A minibinder for a protein-L-isoaspartate O-methyltransferase family protein

A tyrosine in a helix is the landmark of this site, with phenylalanines, small aliphatic side chains and an arginine nearby. The target is a protein-L-isoaspartate O-methyltransferase family protein from Rhizobiaceae, possibly a single domain of it, and the binder has 65 residues. All structures here are predicted, and every effect on binding is computed from them rather than measured.

Target sequence: MTDLINVGSGDVVLEIGTGSGYQAAVLSPIATKVYSIEIIPDLGKRAAARLAEFRFDNVEVKVGDGYHGWPAHAPFDGIVVTAAASHIPPPLIEQLAKGGRMVVPVGGPFGTQVEKRGDGSITTRQLLPVSFVPLRGGRTR

Starting binder: MSKRERLIRVIKFALEEGPKERRKFVESLLKALESEDDKGFIEILRNPKPENQNPGFRRLAVLMQ

The two are predicted to dock like this:
């Protein structure tokens, strides 16, 4: 089983396509900070209000075009693109931190993972359906 | 706020704001959390059907412990 964006405490995450705020809420407890961008103004404003109402205080939503990322807060340790995309936006690759991973809905029904290595090089792979195999002892935490 | 309380908050938000086609999946997560069935919660997140995969679920399962 592979961590799609491998984000934890101390990490900063960018989401492109806030929608209702669902994905941002999932990311909130596992990241230090979540930045999320929504192109539809009313949708973004509602999501921000709902996230605040539920006390997801480490989530910040901006209304705008996510194609160019959010340079003021880059680099990001993880990037999740939930909006439709025809290709992997080059600015998002640039804003991905070394060691960071991005998931984007390109290259198949399950999307593509991008990883930036420590030397700045990029690895991509097409994501496939996965099922967890039940544990055989020992594996916890 | 405890880790369980934080996870319940996430799952309740997901019930209200998440995709309708995943509602039964999310309801099973909430049921496990509210029943304090940590093993069940972790197992649900570790073996999701492909349509229920999410780029945070593995880390959420780790946070339960």
């Amino acid at each position: 089983m592979t961590d799609l964006i491998n984000v934890g405490s101390g990490d900063v995450v960018l989401e492109i396509g806030t929608g209702s705020g669902y994905q941002a809420a999932v990311l909130s407890p596992i990241a230090t900070k979540v930045y999320s961008i929504e192109i539809i103004p009313d949708l973004g404003k509602r999501a921000a209000a709902r996230l605040a109402e539920f006390r997801f205080d480490n989530v910040e939503v901006k209304v705008g075009d996510g194609y160019h990322g959010w340079p003021a807060h880059a680099p990001f340790d993880g990037i999740v693109v939930t909006a439709a995309a025809s290709h992997i936006p080059p600015p998002l690759i640039e804003q991905l931190a070394k060691g960071g991973r991005m998931v984007v809905p390109v290259g198949g029904p399950f999307g593509t993972q991008v990883e930036k290595r420590g030397d700045g090089s990029i690895t991509t792979r097409q994501l496939l359906p996965v099922s967890f195999v039940p544990l055989r002892g020992g594996r916890t935490r | 706020m405890s880790k369980r309380e934080r996870l319940i908050r996430v799952i309740k938000f997901a019930l209200e704001e998440g995709p309708k086609e995943r509602r039964k999946f999310v309801e099973s997560l909430l049921k496990a959390l509210e029943s304090e069935d940590d093993k069940g919660f972790i197992e649900i997140l570790r073996n999701p059907k492909p349509e229920n995969q999410n780029p945070g679920f593995r880390r959420l399962a780790v946070l339960m412990q």

Binder helix 1 lays F13 among target G21, Y22, A25, R50, L51, F54 and F56, while binder E16 and E17 pair with target R50. Helix 4 and the loop before it cover target V26, P29, I30 and the N-terminal segment. Each design alters the incumbent, the best binder so far, and changes always refer to binder positions.

Q53R with L60H is predicted to destabilize the complex greatly. In the incumbent, loop residue Q53 touches target V130, and L60 in helix 4 rests on target V26, P29 and I30. The variant cannot be placed reliably. Polar histidine seems ill suited to that nonpolar patch, but this design cannot separate the two changes.

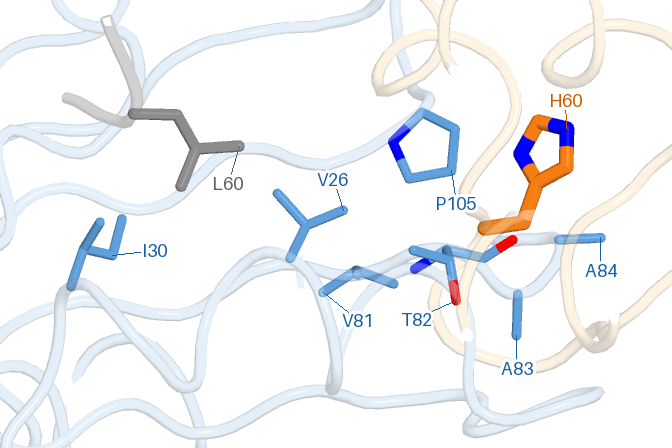
L60H overlaid on the earlier pose near target V26 and I30, with the old side chain gray, the new one orange and target residues blue. In every panel, a dashed line is a polar contact in that particular model; a bond that most other predictions lack is treated as absent in the text.

A14G, in helix 1, is computed to be strongly unfavorable. The alanine methyl group lies against target Y22, and without it no dependable pose emerges. Glycine offers less surface and makes a helix more flexible, either of which may matter in this particular sequence.

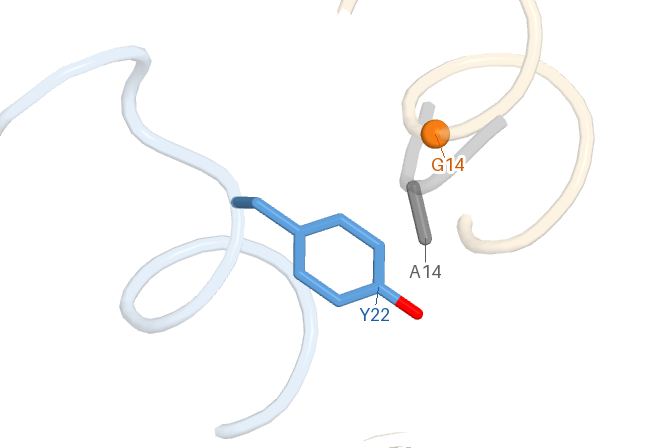
A14G beside target Y22.

Together, R9K, R22Q and Q53R are predicted to stabilize the complex. In helix 1, K9 keeps the arginine's contacts with target F54 and F56 and its hydrogen bond to the R55 backbone, and adds one to the F54 backbone. Loop residue Q22 hydrogen-bonds to target Y22, which the arginine only grazed. R53 leaves target V130 and brushes L128 and P129. The new hydrogen bonds may explain the gain, though no single change can be credited. This design becomes the incumbent.

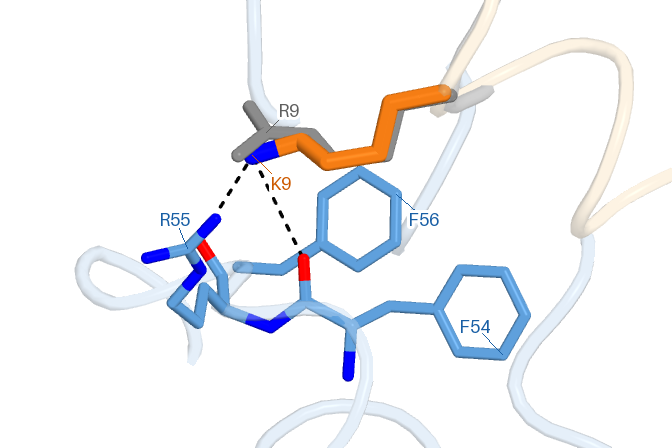
R9K with target F54, R55 and F56.

The combination V10W, E17S and R58K is computed to be highly unfavorable, and its placement is uncertain. V10 in helix 1 fits against target V26, P29 and F56, where tryptophan may be too bulky. Serine cannot keep the salt bridges from E17 to target R46 and R50, and lysine may not reproduce the hydrogen bond from R58, in helix 4, to target T2.

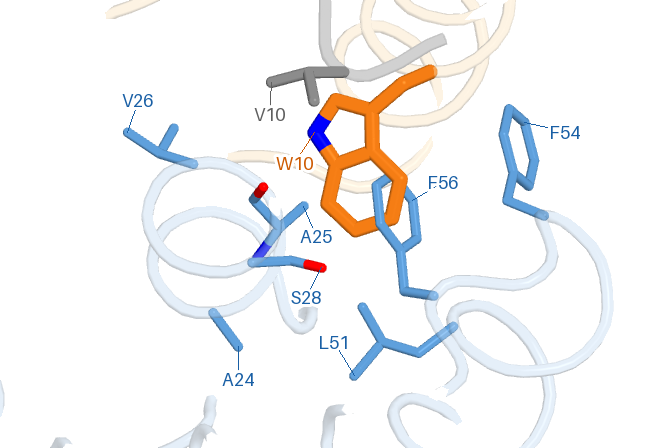
V10W overlaid on the earlier pose near target A25, V26 and F56.

L60H alone is predicted to destabilize the complex severely. The leucine covers target V26 and I30, whereas the histidine variant finds no credible pose. The effect now belongs to one change, and suggests that this hydrocarbon surface cannot repay the cost of burying a polar ring.

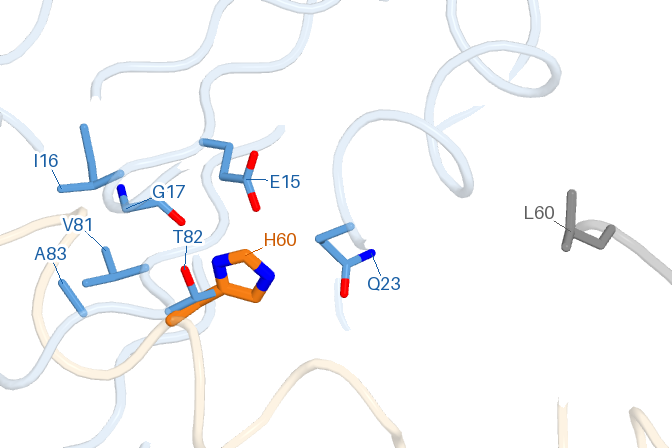
L60H overlaid on the earlier pose near target Q23, V81 and T82.

For E17I, R53E and R59Y, the computed effect is strongly unfavorable. I17 touches target S20, Y22 and R50 but cannot form salt bridges, and E53 makes no lasting contact. In helix 4, R59 had paired with target D3, hydrogen-bonded to the V7 backbone and touched I30; tyrosine meets only M1. The binder shifts and loses its hydrogen bond to target Y22. Nonpolar contact appears a poor exchange for these charge pairs.

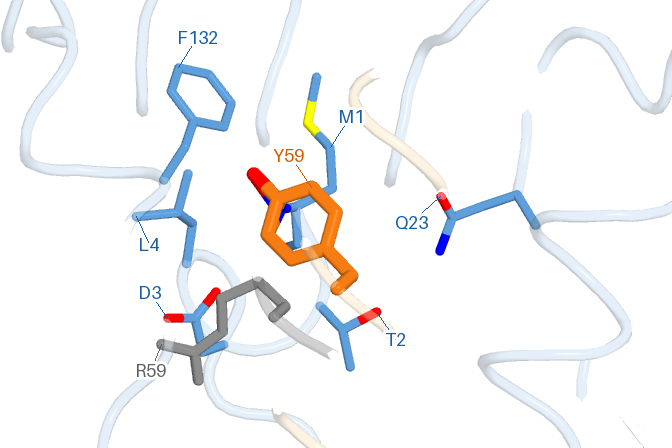
R59Y near target M1, D3 and L4, with the old binder overlaid on the new pose.

K9Q, E17R and P19S are predicted to destabilize the complex greatly, leaving no trustworthy pose. Glutamine removes the charged amine that bonded to the target backbone, and serine replaces a loop proline that lay against target Y22. Arginine at 17 would face target R46 and R50, so repulsion is a plausible contributor.

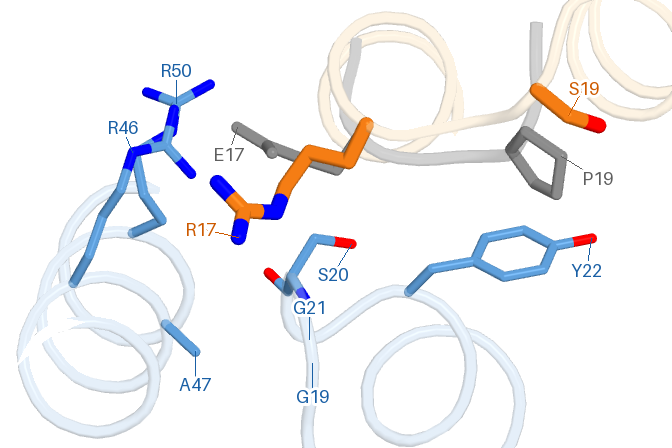
E17R and P19S overlaid on the earlier pose near target Y22, R46 and R50.

V26I, in binder helix 2, is computed to be favorable. Neither valine nor isoleucine makes steady contact with the target, although binder R53 gains a hydrogen bond to the backbone of target L128. The extra carbon may adjust the binder's own packing, but local contacts do not explain the result. The change is carried forward.

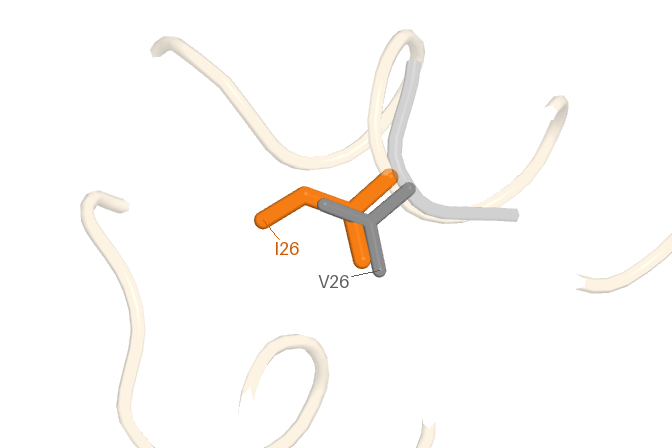
V26I, with no target residue close enough to be drawn.

On this new incumbent, L60H is predicted to destabilize the complex sharply. Leucine lies against target V26, P29 and I30, and histidine again leaves the pose unresolved. The gain from V26I evidently does not offset the loss of this nonpolar side chain.

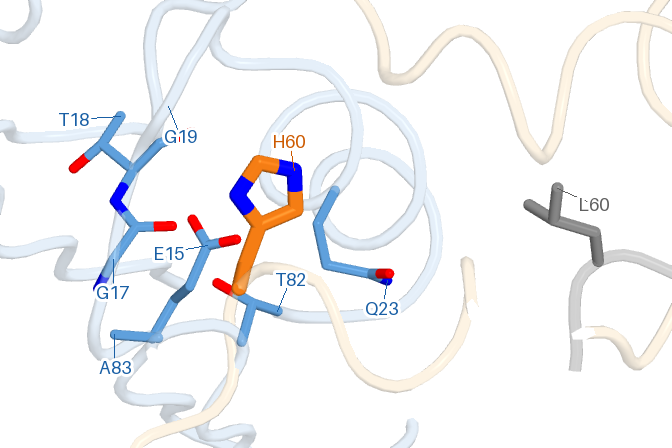
L60H overlaid on the earlier pose near target Q23, T82 and A83.

A design with K12F, Q22T and R58F is computed to be very unfavorable. Position 12 in helix 1 only skims target F54 with either side chain. The shorter T22 loses the hydrogen bond to target Y22, and F58 gives up the arginine's contact with target M1. The pose shifts, and binder R53 loses its backbone bond. Neither added ring finds a surface to settle against.

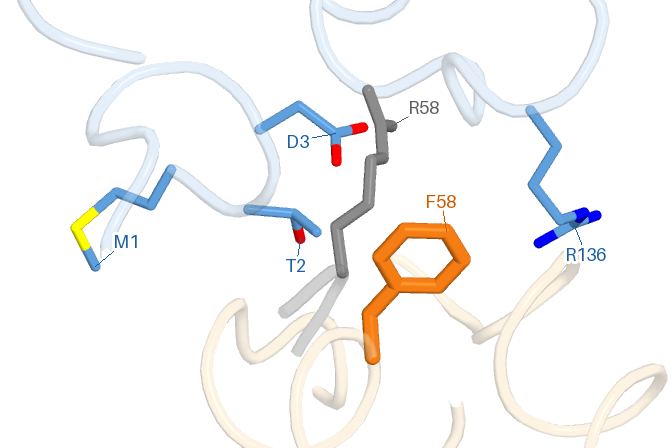
R58F near target M1, T2 and D3.

E16K with F57M is predicted to destabilize the complex by a wide margin. K16 in helix 1 touches target F54 but forfeits the salt bridge to R50, and binder E17 loses its pairing with target R46. In helix 4, M57 meets target Y22, whereas phenylalanine rested on V26. Reversing a charge beside target arginines is a likely cost, though the methionine may also contribute.

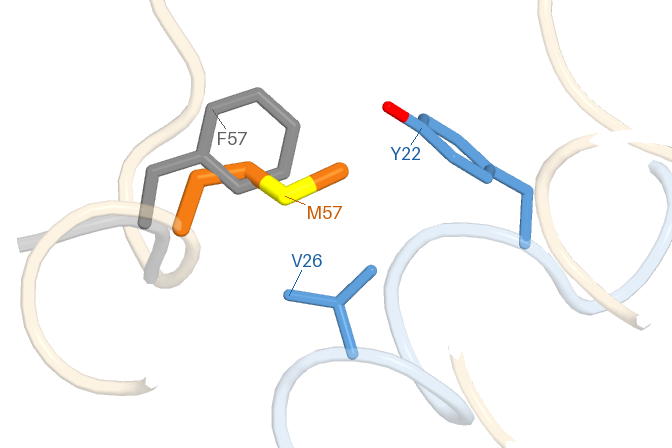
F57M with target Y22 and V26.

K9M, P50M and R58P together are computed to be strongly unfavorable. M9 still touches target F54, but it lacks an amine and loses the backbone hydrogen bonds, along with the contact to F56. Loop residue M50 abandons the proline's contact with target P129. P58 stays beside target M1, although proline may strain helix 4.

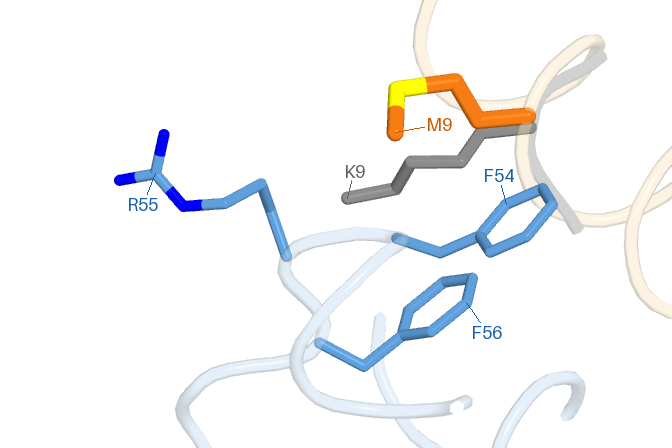
K9M with target F54, R55 and F56.

A large destabilization is predicted for R53F, R58A and R59M. F53 trades the hydrogen bond to target L128 for contact with F110 and G111, and A58 leaves target M1. M59 loses the D3 salt bridge and V7 backbone bond, lying instead among target L27, V80, M102 and their neighbors. The binder shifts, and K9 loses some of its hold. The arginines' polar bonds may help to fix the binder's position in a way that these nonpolar contacts do not.

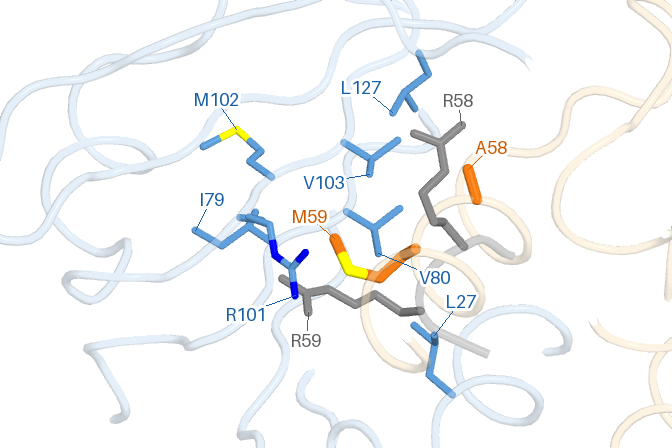
R59M and R58A near target L27, V80 and V103, with the old binder overlaid on the new pose.

A14G with R58Q is predicted to stabilize the complex. G14 makes only glancing contact with target Y22, and binder Q22 loses its hydrogen bond to that residue. Q58 keeps the contact with target M1, while binder V10 gains target A25 and binder P55 gains target L4, suggesting a subtle reseating. Because A14G alone was strongly unfavorable in the starting binder, its effect may depend on context, or R58Q may outweigh it. Both changes enter the incumbent.

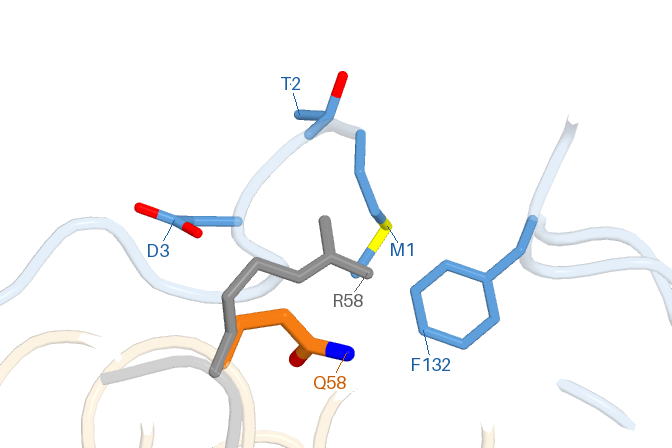
R58Q near target M1, T2 and D3.

K9R with P55E is computed to be highly unfavorable. R9 keeps contact with target F54 and F56 but loses the F54 backbone bond and brings its charge close to target R55. P55 sat against target L4 and V80, a nonpolar spot where glutamate makes no steady contact. The surrounding loop also loosens, with binder P50, R53 and N54 losing their contacts to target F110, L128 and Q23, respectively.

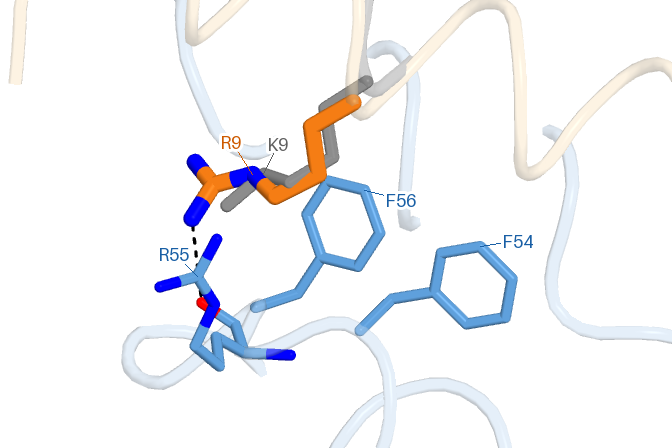
K9R with target F54, R55 and F56.

The changes K24A, L60H and V62K are predicted to destabilize the complex greatly. Positions 24 in helix 2 and 62 in helix 4 have no steady target contact before or after. H60 loses the leucine's hold on target V26 and I30, and the binder adopts a different pose. The earlier designs make histidine the likeliest cause.

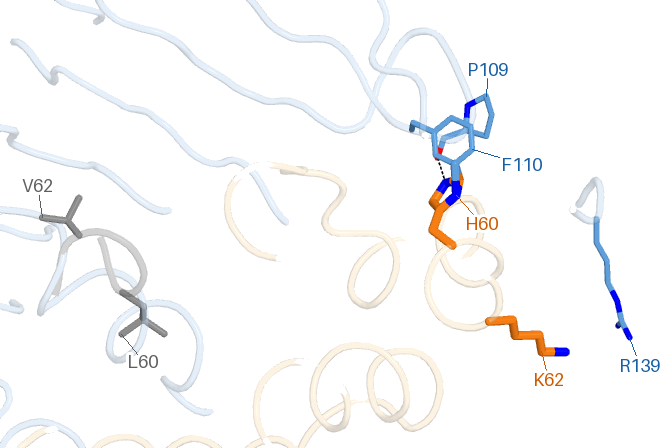
L60H and V62K near target P109, F110 and R139, with the old binder overlaid on the new pose.

S35N with L60H is computed to be strongly unfavorable. Position 35 in helix 2 stays clear of the target. The binder docks differently, with H60 touching target V26 and L27 where leucine touched V26 and I30. Histidine can thus reach the target, but apparently without preserving the incumbent's arrangement.

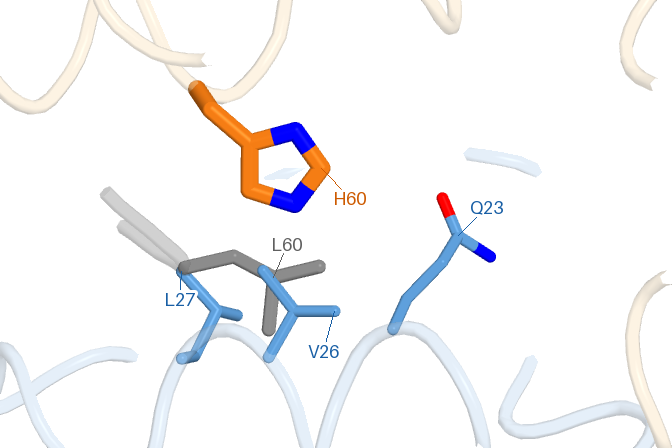
L60H near target Q23, V26 and L27, with the old binder overlaid on the new pose.

The best design overall carries R9K, A14G, R22Q, V26I, Q53R and R58Q. Its interface is modelled with confidence, and the complex is predicted to be far more stable than the starting one.

Final binder: MSKRERLIKVIKFGLEEGPKEQRKFIESLLKALESEDDKGFIEILRNPKPENRNPGFQRLAVLMQ

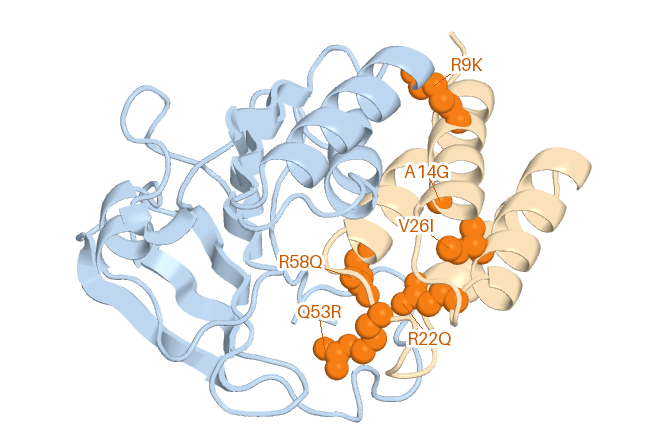
The final complex, with the target pale blue, the binder pale orange and side chains that differ from the start as orange spheres.

The predictions favor a nonpolar center bordered by well-placed charges. Binder F13, never varied, supplies an aromatic ring between target Y22 and F54, while V10, F57, L60 and L63 cover the patch formed by target V26, P29 and I30. Leucine at 60 has the most direct support among these, and isoleucine at binder position 26 helps from outside the interface. Around the center, the favored side chains are acids at 16 and 17 for target R50, lysine at 9 for the backbone of target F54 and R55, arginine at 53 for the L128 backbone, arginine at 59 for target D3 and V7, and proline at 55 against target L4 and V80.

The clearest thing to avoid is histidine at 60. With less certainty, since the changes came in groups, the predictions also disfavor a bulky ring at 10, positive charge at 16 or 17, an acid at 55, and nonpolar replacements at 9 or 59.